The target is a roadblock/LC7 domain-containing protein from Vitreoscilla, or possibly one domain of it.

Target sequence: MDNSEAVRKHQYIMARQDMFTRHVQALKKNFSDIEFIVIASDDGFPITHTLADDRDAARKAAMCASLGGLSDSVSAESGFNHTMATTIECENGLIFSRRVALDTDKSIEILVACSRTANYATALWTIKKTINDIIEDFNKR

The binder is a helical minibinder of 80 residues.

Starting binder sequence: SDREMLEDFVREVERAIEERRGELSRDEVRQLRRIVRELLRLGRLRVDDFKRALRRYARSPLVQAIARFVLYKVLFKFVQ

The site on the target has three parts: the N-terminal stretch from Met1 to Gln11, a loop from Asp43 to Phe45, and a helical surface from Arg55 to Ser66. Every structure and binding effect described here is predicted by computation, and none is measured. Each step makes substitutions in the parent sequence, meaning the best binder so far, and they are carried forward only if they improve on it.

Problem: How is the predicted thermodynamic favourability of binding affected by Y72I+F76N?

Solution: It is essentially unaffected. In binder helix 4, Tyr72 rests on target His10 and hydrogen-bonds to target Asp43; isoleucine keeps the first contact, loses the second and reaches target Phe45. Binder Phe76 covers target Val7, His10 and Gln11, whereas asparagine only hydrogen-bonds to Gln11. Either neither ring is essential, or gains and losses cancel.

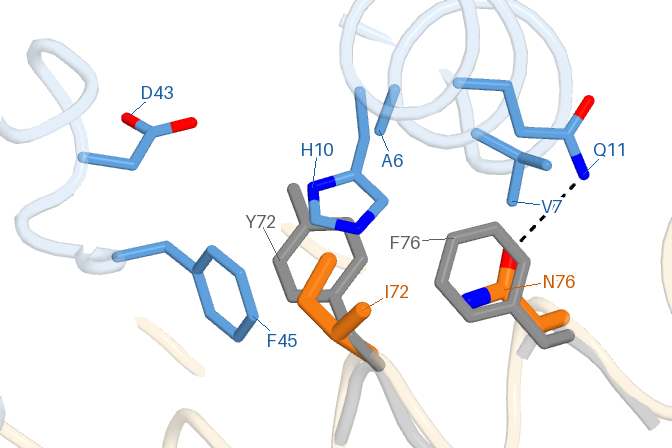
Y72I+F76N near target His10, Gln11, Asp43 and Phe45, with old side chains gray, new ones orange and target residues blue. These views use one predicted model apiece and draw its polar contacts as dashes; only those that persist from model to model count as bonds in the text.

Problem: Briefly, what is E23Q+L45M expected to do to binding?

Solution: Impair it. Glu23 in binder helix 1 forms a salt bridge with target Arg55, and the backbone of binder loop residue Leu45 hydrogen-bonds to target Asn3. The variant cannot be placed reliably on the target. Losing the charge pair is a plausible cause, though the methionine may also contribute.

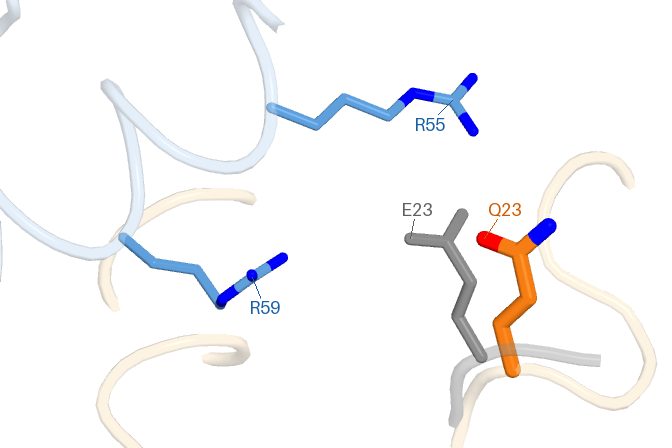
E23Q beside target Arg55 and Arg59, with the variant laid onto the parent's pose.

Problem: Judge the L75F variant: does predicted binding to the target drop?

Solution: Yes, it drops sharply. Leu75 in binder helix 4 nestles against target Asn3 and Val7, and with phenylalanine no convincing bound arrangement emerges. Both side chains are hydrophobic, so the likely trouble is fitting a larger, rigid ring into this space.

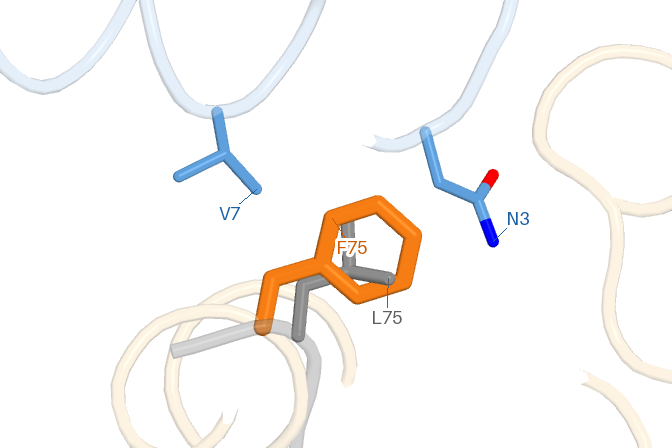
L75F superimposed on the parent's pose, next to target Asn3 and Val7.

Problem: Is the R20Y variant predicted to strengthen or weaken binding to the target?

Solution: Neither; predicted binding stays about the same. Arg20 in binder helix 1 leans on target Arg55, with its positive charge near both that residue and target Arg59. Tyrosine keeps the Arg55 contact without the charge, which suggests that the repulsion costs little.

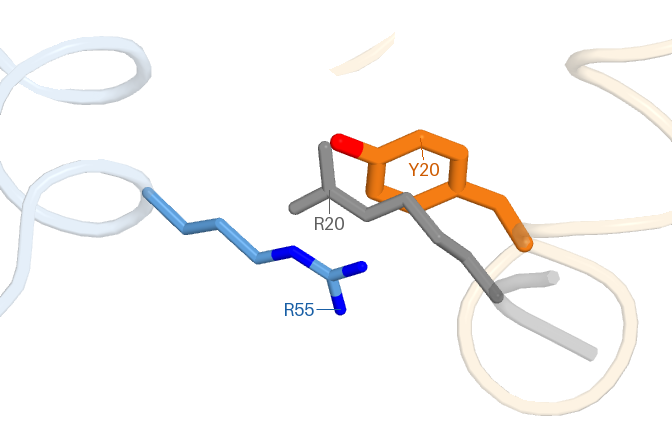
R20Y alongside target Arg55.

Problem: Does the L75V variant hold on to the target more tightly?

Solution: Seemingly not; its predicted grip loosens greatly. Binder Leu75 reaches target Asn3 and Val7, but the valine variant has no dependable docking position. Valine is shorter and less suited to a helix. Since phenylalanine also fares badly, this position appears to need leucine's shape as well as its hydrophobicity.

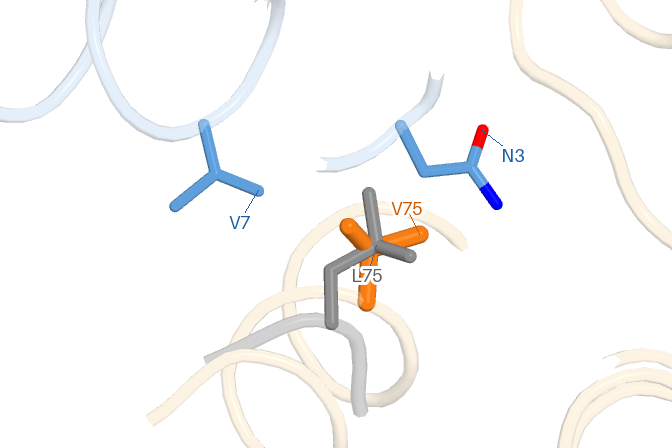
L75V with target Asn3 and Val7.

Problem: Would Y72G strengthen how the binder grips the target?

Solution: No, it severely weakens the modelled grip. Glycine removes the binder side chain that meets target His10 and Asp43, and the binding geometry becomes uncertain. Isoleucine is tolerated here alongside F76N, so lost bulk or a more flexible helix is a likelier cause than the lost hydrogen bond.

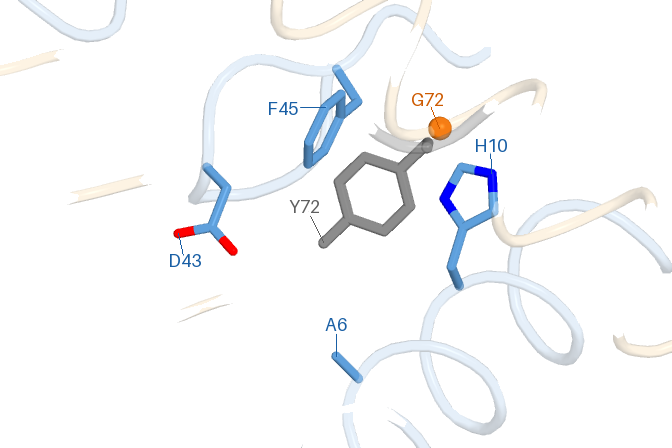
Y72G among target Ala6, His10, Asp43 and Phe45.

Problem: How is the computed thermodynamic favourability of binding affected by V79I?

Solution: It hardly changes. Near the end of binder helix 4, valine and isoleucine both touch target Asn3, Ser4 and Val7. The extra carbon seems to fit without finding anything new to do.

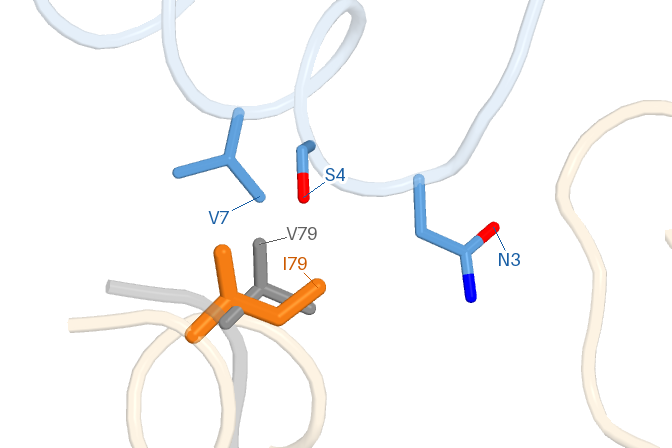
V79I beside target Asn3, Ser4 and Val7.

Problem: Briefly, what is the predicted effect of L62F+V79L on binding?

Solution: Little or none. In binder helix 4, Phe62 lies against target Arg59 just as leucine does, while Leu79 keeps target Asn3 and Val7 but lets go of Ser4. Binder Arg20 also stops resting on target Arg55 and is no longer near target Arg59. Both substituted positions appear to tolerate some variation in hydrophobic shape.

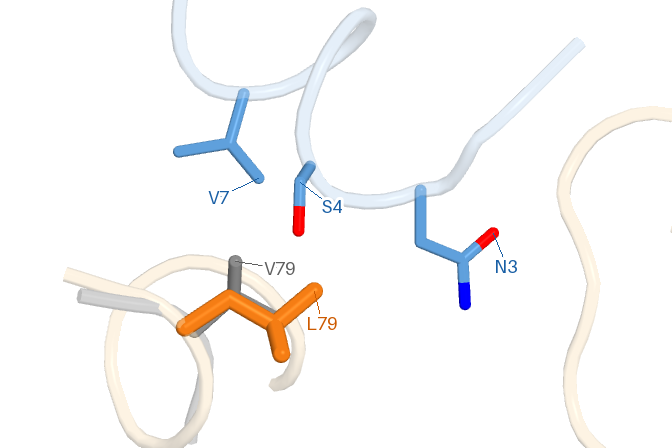
V79L with target Asn3, Ser4 and Val7.

Problem: Judge the R46Y variant: does modelled binding to the target drop?

Solution: Yes, it drops. Arg46, in a binder loop, only grazes target Asn3, yet with tyrosine there the complex cannot be modelled with confidence. So faint a contact does not explain the loss.

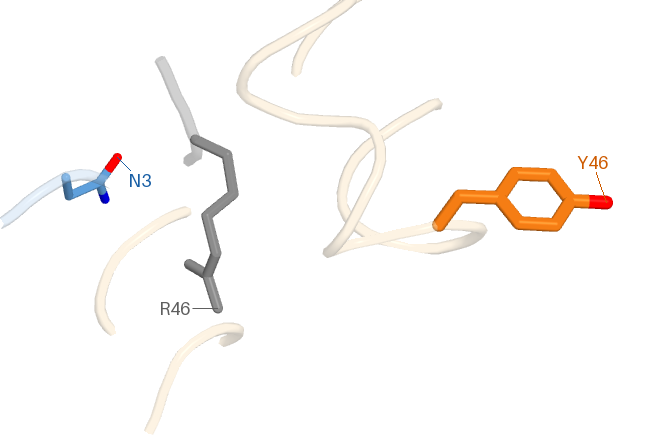
R46Y near target Asn3, with the variant overlaid on the parent's pose.

Problem: Is the R46N variant predicted to strengthen or weaken binding to the target?

Solution: Neither; predicted binding is much the same, and the starting binder remains the parent sequence. Like arginine, asparagine merely brushes target Asn3. This binder loop position apparently needs neither arginine's length nor its charge.

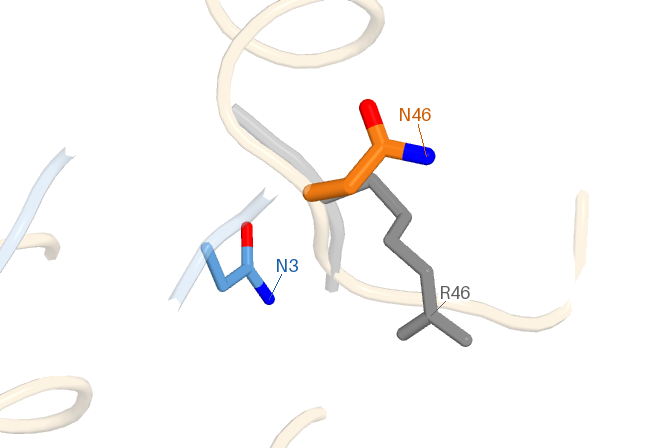
R46N next to target Asn3.

Problem: Does the R46Q+P61Y variant hold on to the target more tightly?

Solution: Seemingly yes, according to the prediction, and both substitutions enter the parent sequence. Binder Gln46 stays as marginal to target Asn3 as arginine is. Early in binder helix 4, Pro61 touches only target Met63, whereas tyrosine spreads across target Arg59, Ala62, Met63 and Ser66. A broad ring covering this helical surface is a plausible source of the gain, although neither substitution is tested alone.

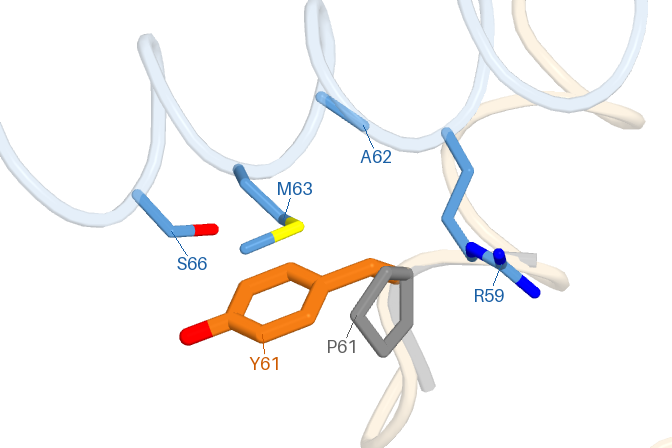
P61Y with target Arg59, Ala62, Met63 and Ser66.

Problem: Would Q64P strengthen how the binder grips the target?

Solution: No, it weakens the predicted grip. Gln64 in binder helix 4 hydrogen-bonds to target Ser66, and the proline variant settles into no trustworthy position. Proline has neither a polar side chain nor a backbone amide hydrogen, so it probably both removes that bond and disturbs the helix.

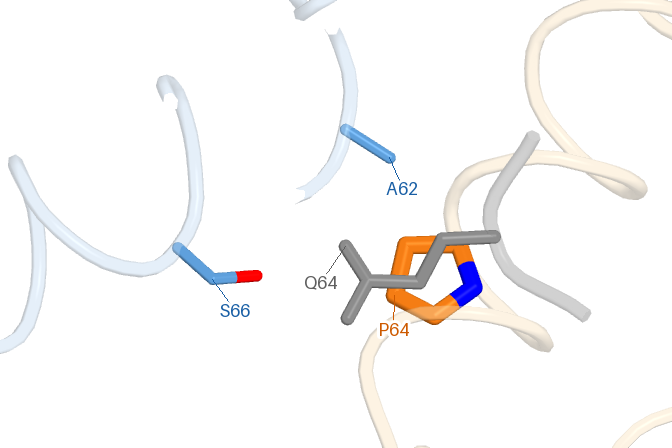
Q64P near target Ala62 and Ser66.

Problem: How is the predicted thermodynamic favourability of binding affected by F76E?

Solution: It goes up, and Glu76 joins the parent sequence. The binder's phenylalanine lies against target Val7, His10 and Gln11, while glutamate scarcely reaches them, so the contacts do not account for the gain. Together with the tolerated asparagine in Y72I+F76N, this suggests that a polar residue is comfortable here.

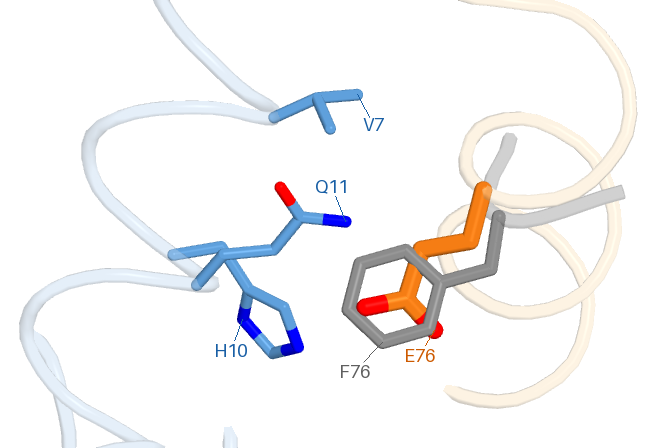
F76E beside target Val7, His10 and Gln11.

Problem: Briefly, what is V47Y expected to do to binding?

Solution: Improve it, so Tyr47 is carried forward. At the start of binder helix 3, Val47 touches target Asn3 and Ala6 and makes a backbone hydrogen bond to Asn3. Tyrosine keeps that bond, packs against target Met1 and Ala6, and adds a hydrogen bond to target Asp43. Its length and hydroxyl tip probably help by spanning the target's N-terminal stretch and loop.

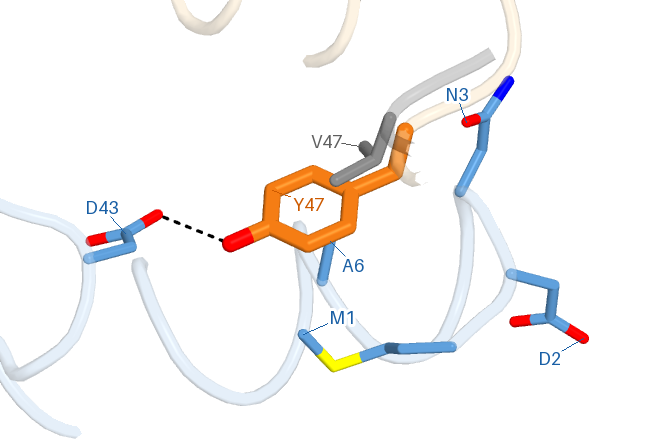
V47Y among target Met1, Asp2, Asn3, Ala6 and Asp43.

Problem: Judge the Y47V+Y72Q variant: does computed binding to the target drop?

Solution: Yes, it drops steeply. Binder Val47 retains the backbone bond to target Asn3 but gives up target Met1, Ala6 and Asp43. Binder Gln72 touches target His10 and Phe45, as the parent's tyrosine now does, but also loses a hydrogen bond to Asp43. A salt bridge regained between binder Lys51 and target Asp43 does not make up the difference. Undoing V47Y presumably explains part of the fall, and polar glutamine may pack less well at position 72 than tyrosine or isoleucine.

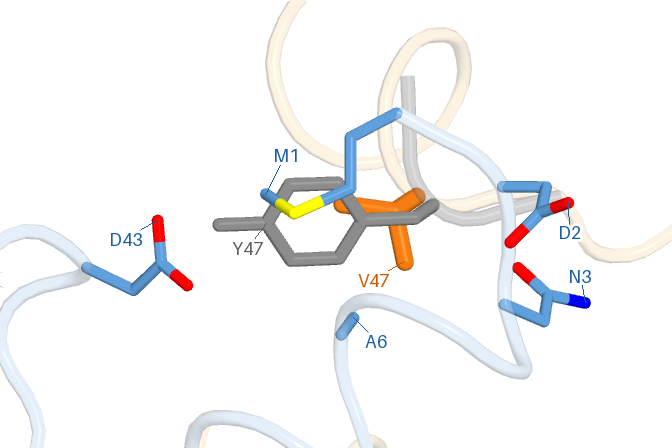
Y47V with target Met1, Asp2, Asn3, Ala6 and Asp43.

Problem: Is the Y61R+L75M variant predicted to strengthen or weaken binding to the target?

Solution: It is predicted to weaken it greatly. Binder Arg61 keeps target Arg59, Ala62 and Met63 but loses Ser66, while binder Met75 meets target Asn3 and Val7 as leucine does. Such modest contact changes leave the size of the loss unexplained. A positive charge beside target Arg59, another departure from leucine's shape, or both could be responsible.

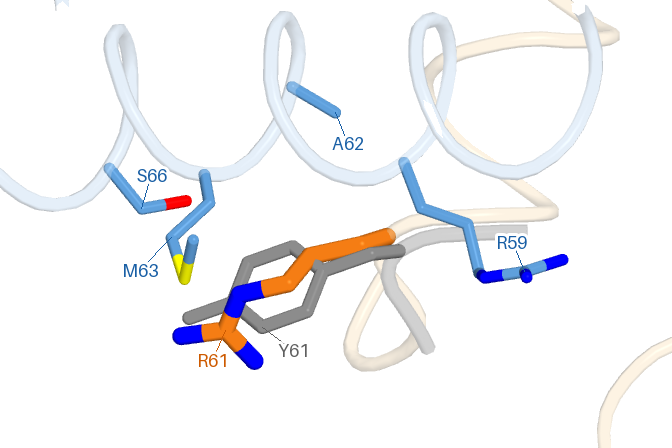
Y61R alongside target Arg59, Ala62, Met63 and Ser66.

Problem: Does the K51E variant hold on to the target more tightly?

Solution: Seemingly yes; predicted binding improves, and Glu51 is kept. Lys51 in binder helix 3 pairs with target Asp43 in the starting design but has no stable target partner in the parent sequence. Glutamate puts a negative charge near Asp43, which would normally be unfavourable. However, binder Arg68 gains a salt bridge to Asp43 and contact with target Phe45, and binder Asp48 settles against target Met1. The benefit may therefore be indirect, coming through these other residues.

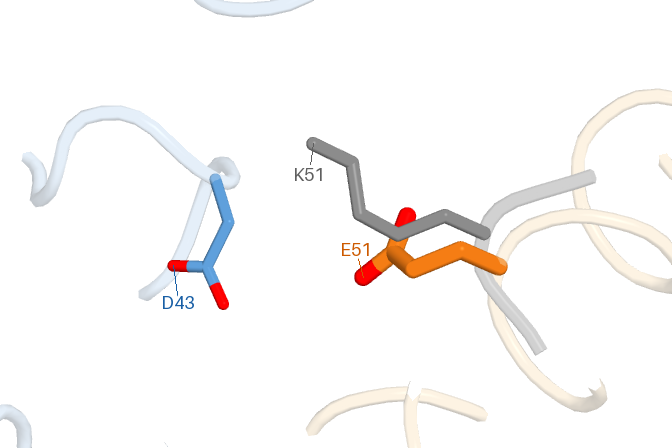
K51E near target Asp43.

Problem: Would Y72D strengthen how the binder grips the target?

Solution: No, it greatly weakens the computed grip. Binder Tyr72 sits against target His10 and Phe45 and hydrogen-bonds to target Asp43, whereas the aspartate variant has no clear binding mode. A short acidic side chain probably sacrifices the packing and may be repelled by Asp43.

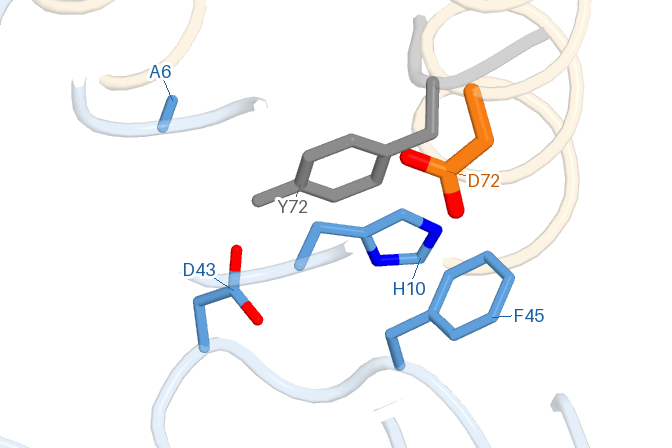
Y72D laid onto the parent's pose, among target Ala6, His10, Asp43 and Phe45.

The best design overall carries R46Q+V47Y+K51E+P61Y+F76E. It is predicted to bind far better than the starting binder, and its interface is modelled with confidence.

Final binder sequence: SDREMLEDFVREVERAIEERRGELSRDEVRQLRRIVRELLRLGRLQYDDFERALRRYARSYLVQAIARFVLYKVLEKFVQ

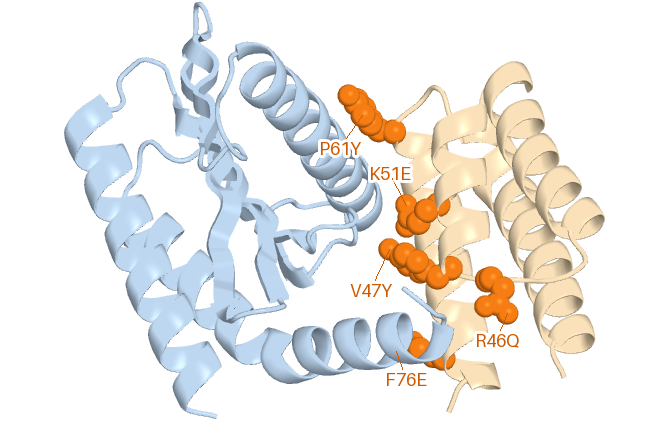
The whole final complex, with the target pale blue, the binder pale orange and the side chains that differ from the start as orange spheres.

The predictions favour a binder that engages all three parts of the site, largely through helix 4. Against the target's N-terminal stretch, they favour leucine at binder position 75, an aliphatic residue at 79, and tyrosine at 47, which also reaches target Asp43. At the target's loop, they favour a bulky, mostly nonpolar binder residue such as Tyr72, with binder Arg68 pairing with target Asp43 and glutamate preferred to lysine at binder position 51. On the target's helical surface, the favoured design has binder Tyr61, introduced together with Gln46, and keeps binder Gln64 and the salt bridge from binder Glu23 to target Arg55. Binder position 76 does better with glutamate than with phenylalanine, while positions 20 and 62 allow some latitude.

In the binder, the predictions argue against reshaping Leu75, putting glycine or aspartate at 72, placing proline at 64 or introducing tyrosine at 46. Glutamine at 23 or 72, methionine at 45 and arginine at 61 also deserve caution, although each is tested only alongside another substitution.